# An antibody Fv against a small regulatory protein

The binder covers a patch of the target that runs from the end of a helix, through a proline-containing loop, and across neighbouring strands. The target is a regulatory protein, possibly just one domain of it, and the binder is an antibody Fv with a heavy and a light chain.

Target sequence: MKKNANPAATVAAWNSAYPAGTEVNYRSHRHATPKRTRTTTEAQVLGGHTAVVWLAGVSGCVALSHCEPA

Starting design: VH: EVQLVESGGGLVQPGGSLRLSCAASGFTFSNYNMNWVRQAPGKGLEWVSYIYKSGRFIYYADSVKGRFTISRDNAKNSLYLQMNSLRAEDTAVYYCARLGNSRPTILTMEHWGQGTLVTVSS VL: DIQLTQSPSSLSASVGDRVTITCQASQDVSYALNWYQQKPGKAPKLLIYDASRLHTGVPSRFSGSGSGTDFTFTISSLQPEDIATYYCQQTFSIKSLTFGGGTKVEIK

Structure prediction before any mutation:
Amino acid sequence: MKKNANPAATVAAWNSAYPAGTEVNYRSHRHATPKRTRTTTEAQVLGGHTAVVWLAGVSGCVALSHCEPA
Amino acid sequence: EVQLVESGGGLVQPGGSLRLSCAASGFTFSNYNMNWVRQAPGKGLEWVSYIYKSGRFIYYADSVKGRFTISRDNAKNSLYLQMNSLRAEDTAVYYCARLGNSRPTILTMEHWGQGTLVTVSS
Amino acid sequence: DIQLTQSPSSLSASVGDRVTITCQASQDVSYALNWYQQKPGKAPKLLIYDASRLHTGVPSRFSGSGSGTDFTFTISSLQPEDIATYYCQQTFSIKSLTFGGGTKVEIK
């Protein structure tokens, strides 16, 4: 599972397409049942290497790669 | 003190046009997403339109798509609703509403103006 | 669009009564449901957001519960100043922030 090679570009692409409040299907891990929720923030780069976002009803931020826009 | 003051309502004939304004004060307008909500006399609330703080994302209720245009001027602290091809069913009090800007409140209408009445009648 | 059905459409109760209003969504909205109060001749006022969170300054006699499709709004002890129409609103779908039809509450 590769880290995002350019997390700033990933965040910019997401934020240009989706406002805070966007409906997503979220998986906590590869085989988890998807949870239908929405973003509560724009995406941002965490720690210089990970594209992340915050979701309604989920503690802490999550990786953008775990979120599919619905 | 947060204030939202709608204006521009009035009497207009079917097929006519009207432009509503909402003047914002007491907060940094450019940091907040905004809505228009309407209420026909004696009826419930109906969401009309949403605009993102930057103006980049805009959504409309199906009942007004193609006829109404939401816009904002962040330099003038103002929100607008251009209403074209007006119909009798557009008769309502029109409210502007400020959404929250925290994680739990980004789609929550925390502050409302007093409303402006639009009457569409022959 | 997500449709919200409020029940009842109106009610009358005595001061001190427990009042319960329900809101049913046509599809799962998770916890993304708000409650607003509108007094006659006034703009709506936010009471509860995210199903159960009390907005700042709202008296503790107001509460909300539920998730998914079924939501409840409660006034634990009705006061004379609570005469109003109450609306639910779903905030799950940014593209359609629909309201319920409202529940008018009156004092006997």

Numbering is sequential along each chain and follows no antibody scheme. Binder residues are marked heavy or light, and all others belong to the target. The structures are computed, and the effect of each mutation is inferred from how a prediction model rates the interface, not from measurement.

On the target, Ser16 and Ala17 lie in the helix, and Tyr18, Pro19 and Ala20 form the loop. Gly21 to Glu23 and Arg36 to Thr39 lie in strands, while Thr40 to Glu42, Trp54 and Ala56 sit in further loops.

At the start, CDR-H2 covers the helix and loop: heavy Arg56 hydrogen-bonds to the Ser16 backbone, heavy Phe57 lies across Ser16 to Pro19, and heavy Tyr52 touches Pro19 and hydrogen-bonds to Glu42. CDR-H3 reaches Thr40 and its surroundings, and CDR-L3 meets the strands. Both chains converge on Arg38.

Each mutant is compared with the parent sequence, meaning the best design so far.

## 1. Heavy Y59M

Heavy Y59M is expected to hurt. Heavy Tyr59, in CDR-H2, only grazes Pro19, yet with methionine there the model cannot place the binder with confidence. Aromatic rings stack well against proline, so a flexible side chain may be a poor substitute even at so light a contact.

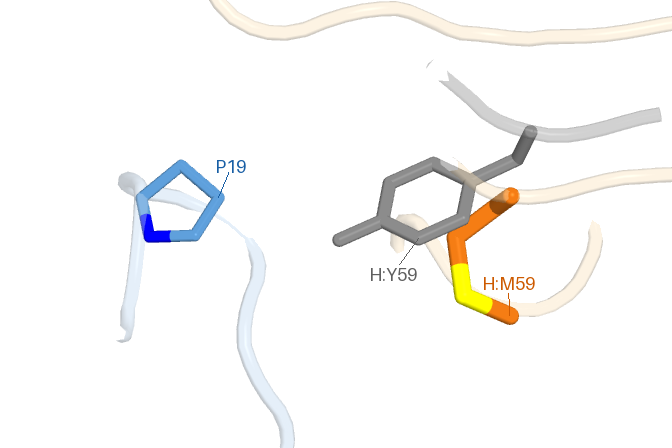
Heavy Y59M beside Pro19, with the old side chain in gray, the new one in orange and the target in blue. The close-ups each come from a single predicted structure, whose polar contacts are dashed; the text follows the consensus of the predictions, so the two can differ.

## 2. Heavy R56Y/I106L/L107E

This triple mutant is expected to hurt badly, and it yields no reliable complex. In the parent sequence, heavy Arg56 bonds to the Ser16 backbone, heavy Ile106 rests on Ala20 and Thr40, and heavy Leu107 lies against Arg38. Glutamate might seem a natural partner for arginine, but it trades nonpolar packing for a charge that is costly to bury. The three effects cannot be separated.

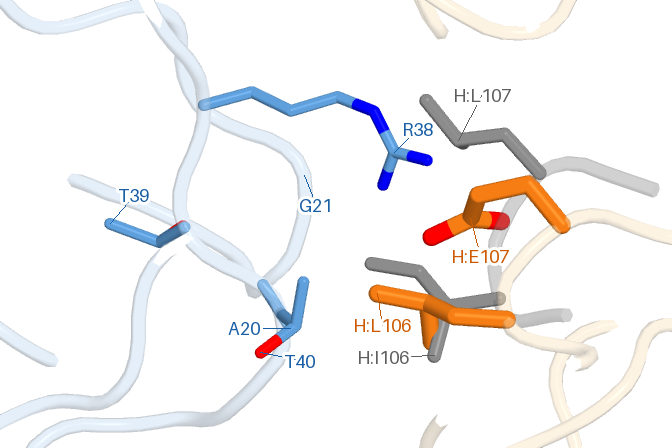
Heavy I106L/L107E with Ala20, Gly21 and Arg38 to Thr40.

## 3. Heavy Y50K and light D50E/F92W/I94T

Together these four mutations are expected to hurt greatly. Before the change, light Asp50 in CDR-L2 forms a salt bridge with Arg38. Light Phe92 covers Glu23, Arg36 and Thr37, light Ile94 meets Pro19 and Gly21, and heavy Tyr50 brushes Ala20. The mutant lengthens the acid, enlarges the ring and adds a positive charge near the loop. No dependable pose remains to show which change matters.

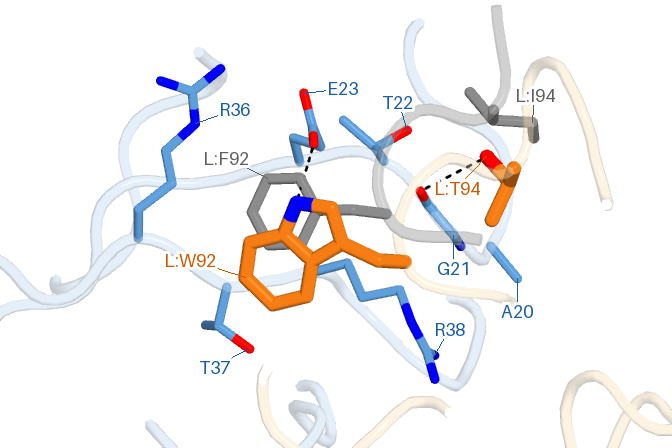
Light F92W/I94T with Ala20 to Glu23 and Arg36 to Arg38.

## 4. Heavy Y50F

Heavy Y50F is expected to help. The tyrosine, in CDR-H2, hardly reaches Ala20, and the phenylalanine makes no lasting target contact, so the contacts do not explain the gain. Possibly the ring supports nearby loops better without its hydroxyl. Heavy Phe50 joins the parent sequence.

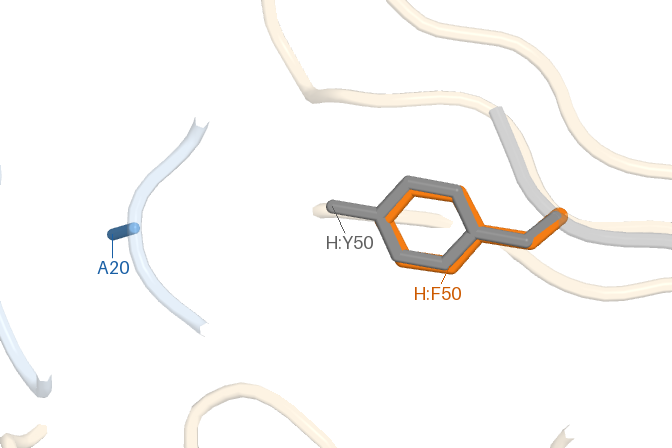
Heavy Y50F near Ala20.

## 5. Light I94N

On its own, light I94N is expected to hurt severely. The isoleucine gives CDR-L3 a nonpolar contact with Pro19 and Gly21, and with asparagine the binder has no well-defined position. One reading is that this parent sequence depends on that packing to hold the target's loop.

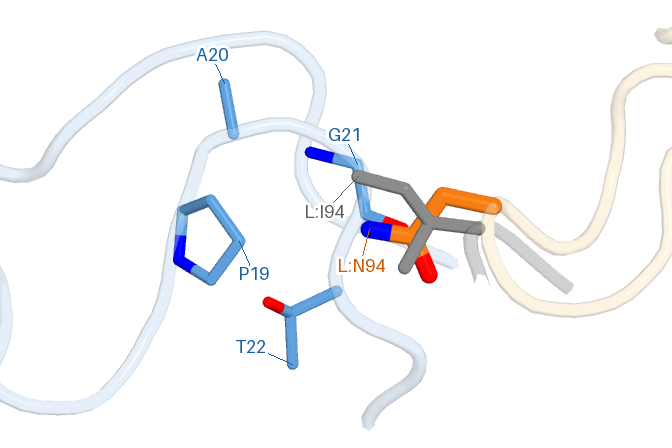
Light I94N with Pro19 to Thr22.

## 6. Heavy F57R/R103Y and light F92Y/I94V

The model expects this set to hurt a great deal. In the parent sequence, heavy Phe57 covers Ala17 to Pro19. Heavy Arg103 lies along Thr40, Thr41 and Trp54, with hydrogen bonds to Thr40 and the Leu55 backbone. Exchanging ring for charge at one site and charge for ring at the other may spoil both fits. The light mutations are milder, but they also alter contact residues, and the uncertain pose clears none of the four.

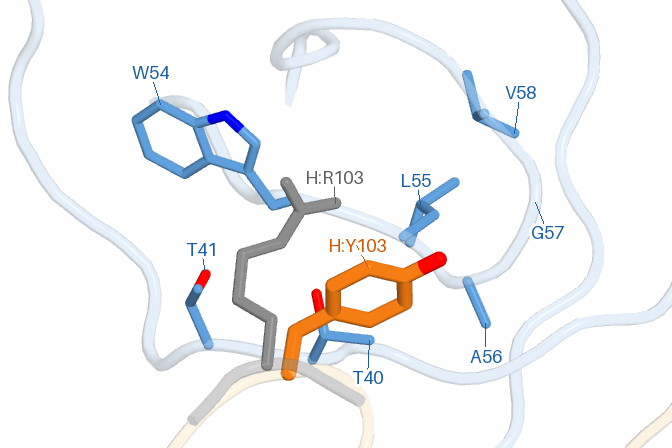
Heavy R103Y, laid onto the earlier design's pose, with Thr40, Thr41 and Trp54 to Val58.

## 7. Heavy F57Y/I106A/L107F

Here the three mutations are expected to hurt sharply, leaving no trustworthy pose. Heavy position 57 gains a hydroxyl beside Ala17 to Pro19. In CDR-H3, alanine removes most of the side chain that meets Ala20 and Thr40, while phenylalanine adds bulk next to Arg38. All three remain largely nonpolar, which suggests that shape matters somewhere in this group.

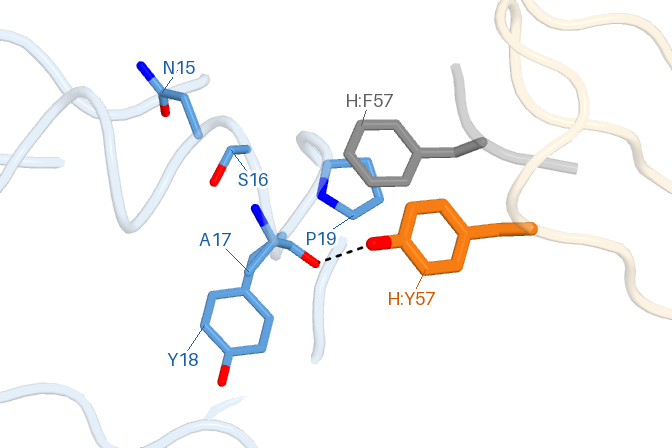
Heavy F57Y with Asn15 to Pro19.

## 8. Heavy F57S and light T91L/F92E/I94V

This combination is expected to hurt heavily. It removes the ring of heavy Phe57 from Ala17 to Pro19 and that of light Phe92 from the strands, where the new glutamate could repel Glu23. It also trims light Ile94 and replaces light Thr91, whose backbone bonds to Arg38. Lost packing is a plausible cause, though the model offers no firm arrangement to inspect.

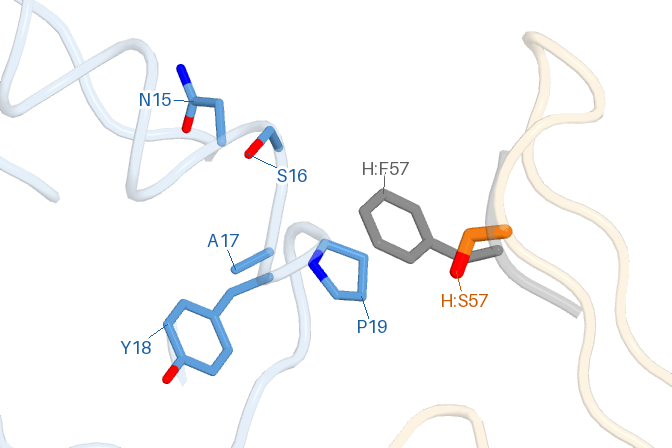
Heavy F57S, laid onto the earlier design's pose, with Asn15 to Pro19.

## 9. Light T91D

Light T91D is expected to hurt. The aspartate keeps the backbone hydrogen bond to Arg38 and adds a salt bridge to it. Further along CDR-L3, however, light Ile94 loses contact with Pro19. In this background, the new charge pair may shift the loop at a cost greater than its benefit.

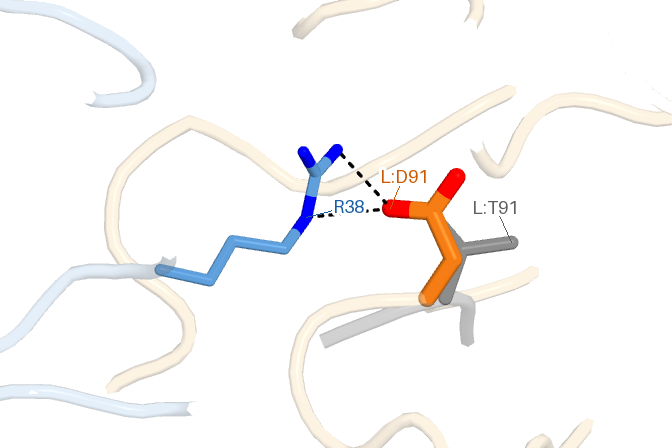
Light T91D beside Arg38.

## 10. Heavy Y59F and light A32L/I94N

These three mutations are expected to help. Heavy Phe59 sits against Pro19, which the tyrosine only grazed. In CDR-L1, light Leu32 packs against Arg38 and Ala56, where alanine scarcely reached Arg38. Light Asn94 gives up Pro19 but stays on Gly21 and hydrogen-bonds to its backbone. Light Tyr31 also gains packing and a backbone hydrogen bond at Gly57.

The same asparagine hurt in mutant 5. Perhaps heavy Phe59 now takes over the packing on Pro19, freeing light position 94 for a polar role. No single mutation can claim the gain, and all three are carried forward.

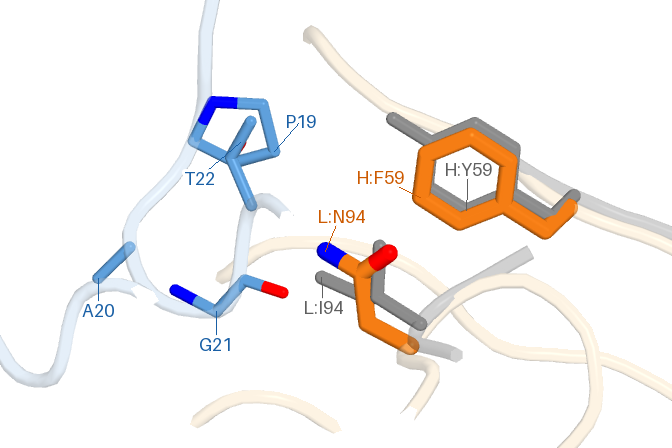
Light I94N and heavy Y59F with Pro19 to Thr22.

## 11. Light F92L/S93N/N94V

Rewriting this stretch of CDR-L3 is expected to hurt. Light Leu92 still meets Glu23, Arg36 and Thr37, and light Asn93 keeps the serine's hydrogen bond to Glu23 while adding packing. Light Val94 bonds to Gly21 through its backbone, but its side chain cannot hydrogen-bond. Heavy Tyr52 also loses its bond to the Ala20 backbone. The cost may lie in a looser hold on the loop, or in the smaller surface of leucine.

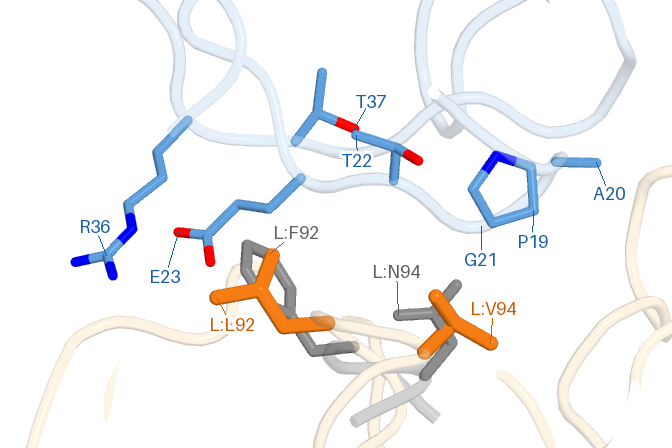
Light F92L/N94V with Pro19 to Glu23, Arg36 and Thr37.

## 12. Heavy N31S and light F92L/S93N/N94V

With heavy N31S added, the same light mutations are expected to hurt far more. Their contacts resemble those in mutant 11, except that light Leu92 no longer reaches Arg36. Heavy position 31, in CDR-H1, makes no stable target contact as either residue, so the contacts give little account of the larger drop.

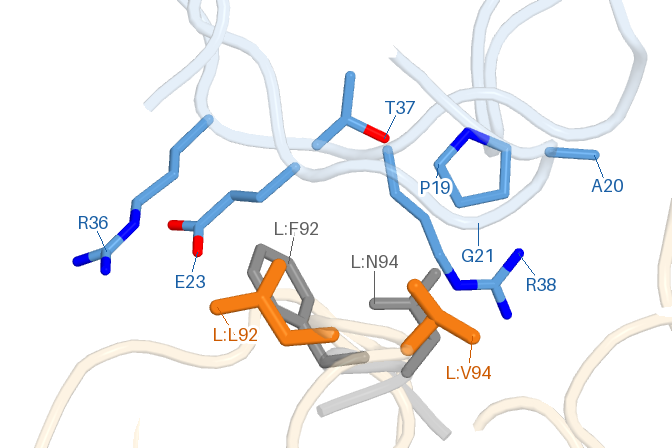
Light F92L/N94V with Pro19 to Gly21, Glu23 and Arg36 to Arg38.

## 13. Heavy Y52I/F57W and light N94G

This mutant is expected to hurt substantially. In the parent sequence, heavy Tyr52 packs against Pro19 and Ala20 and hydrogen-bonds to the Ala20 backbone and Glu42. Isoleucine cannot make those bonds, tryptophan may crowd Ala17 to Pro19, and glycine removes the side chain that bonds to Gly21. With three contacts around one loop altered, the model settles on no convincing pose.

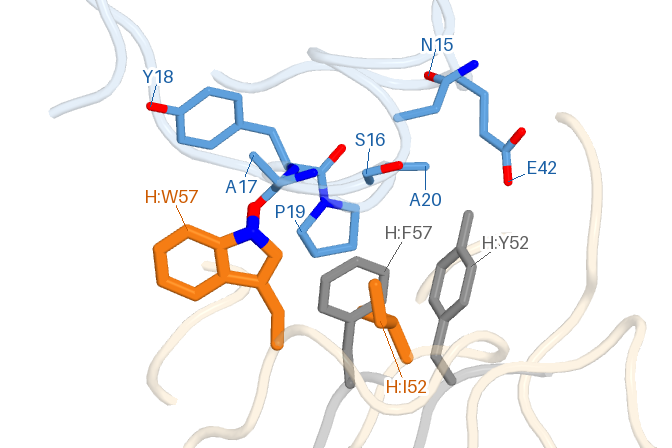
Heavy Y52I/F57W with Asn15 to Ala20 and Glu42.

## 14. Heavy Y52E/F59T/R103L and light F92L

These four changes are expected to hurt markedly, and the binder's placement becomes uncertain. Two rings leave Pro19, and the glutamate at heavy position 52 could repel Glu42. Leucines replace heavy Arg103 against Thr40, Thr41 and Trp54, and light Phe92 against the strands. Any of these could contribute.

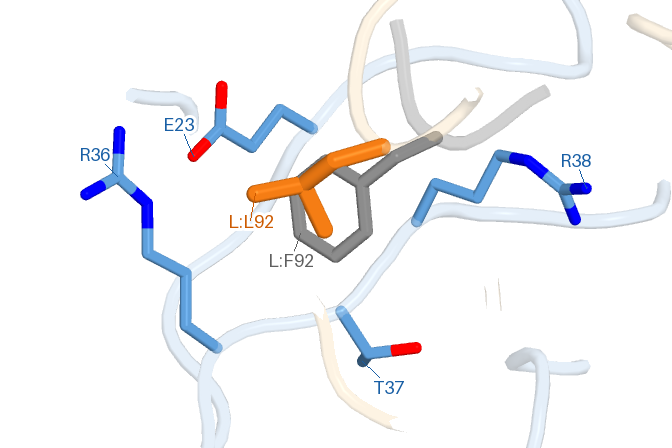
Light F92L with Glu23 and Arg36 to Arg38.

## 15. Heavy Y52N/I58T/P104S and light T91D

The model expects these four mutations to help. Heavy Asn52 only skims Pro19 and gives up the tyrosine's hydrogen bonds, but neighbouring heavy Lys53 now forms a salt bridge with Glu42. The smaller residue may make room for it. Light Asp91 adds a salt bridge to Arg38 while keeping its backbone bond. Heavy positions 58 and 104 have no persistent target contact before or after, so any effect is probably indirect.

Heavy Leu107 and light Asn94 each gain a contact with Gly21, while light Ser93 loses its bond to Glu23. Light T91D hurt in mutant 9, but this parent sequence no longer relies on light Ile94 to touch Pro19, which may remove that cost. The credit belongs to the group, and all four enter the parent sequence.

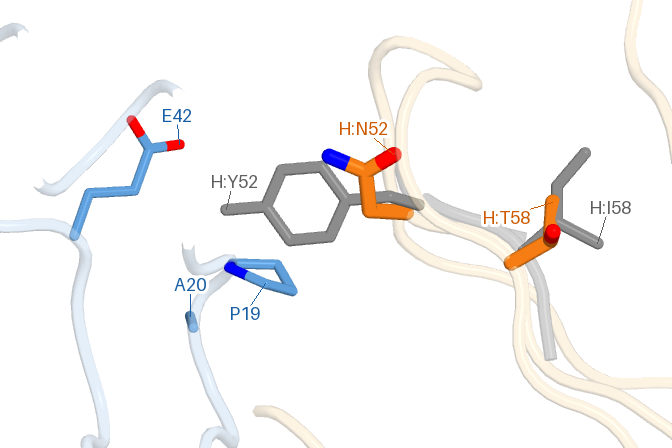
Heavy Y52N/I58T with Pro19, Ala20 and Glu42.

## 16. Light S30T

Light S30T is expected to make little difference. The serine in CDR-L1 has no steady contact, while threonine just reaches Arg36, and light Tyr31 gains packing on Ala56. These peripheral additions apparently count for little, and the parent sequence keeps its serine.

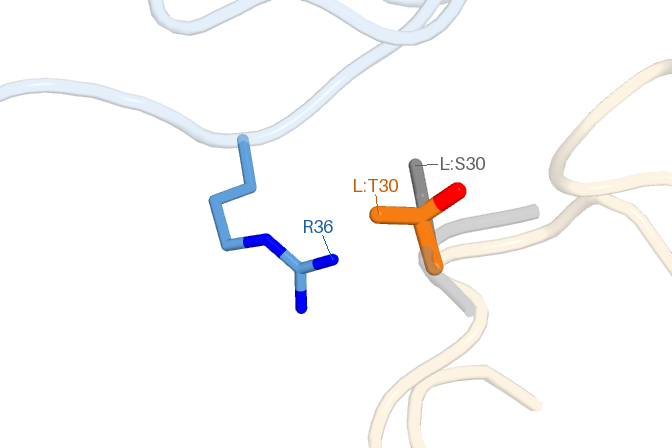
Light S30T near Arg36.

## 17. Heavy T58I and light F92L/N94I

This trio is expected to hurt. Heavy Ile58 stays clear of the target, and light Leu92 meets the same three residues as phenylalanine. Light Ile94 still touches Gly21 but loses the asparagine's hydrogen bonds to the Ala20 and Gly21 backbone. The salt bridge between heavy Lys53 and Glu42 also disappears. These polar losses are a plausible explanation, though no mutation is isolated.

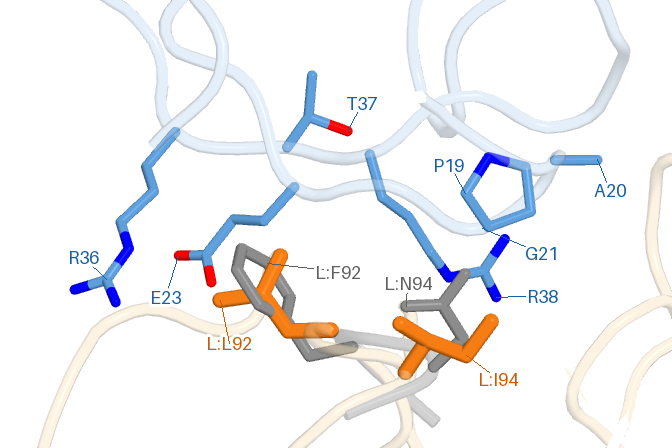
Light F92L/N94I with Pro19 to Gly21, Glu23 and Arg36 to Arg38.

## What the predictions favor

The best design is mutant 15, which carries heavy Y50F/Y52N/I58T/Y59F/P104S and light A32L/T91D/I94N. Its predicted interface is confident and rates far above that of the start.

Final design: VH: EVQLVESGGGLVQPGGSLRLSCAASGFTFSNYNMNWVRQAPGKGLEWVSFINKSGRFTFYADSVKGRFTISRDNAKNSLYLQMNSLRAEDTAVYYCARLGNSRSTILTMEHWGQGTLVTVSS VL: DIQLTQSPSSLSASVGDRVTITCQASQDVSYLLNWYQQKPGKAPKLLIYDASRLHTGVPSRFSGSGSGTDFTFTISSLQPEDIATYYCQQDFSNKSLTFGGGTKVEIK

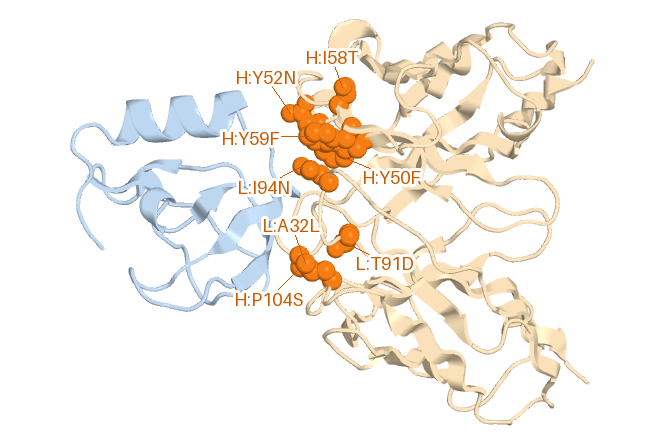
The whole final complex, with the target in pale blue, the binder in pale orange and the side chains that differ from the start as orange spheres.

At the helix end and Pro19, the predictions favor aromatic rings, supplied by heavy Phe57 and Phe59. With those in place, they favor light Asn94 hydrogen-bonding to the backbone of Ala20 and Gly21.

Around Arg38, the favored arrangement pairs an acid, light Asp91, with nonpolar packing from light Leu32 and heavy Leu107. Glu42 takes a positive partner in heavy Lys53, next to a small polar residue at heavy position 52.

Light Phe92 covers the strands, heavy Ile106 covers Ala20 and Thr40, and heavy Arg103 lies along Thr40, Thr41 and Trp54. Every mutant that replaces one of these, or heavy Phe57, is expected to hurt, although each also carries other mutations.

The predictions argue against removing rings from Pro19 and against replacing several established packing residues at once. They also caution against adding a polar contact in isolation: light Asn94 and Asp91 are each expected to hurt when introduced alone, and are favored only alongside other changes.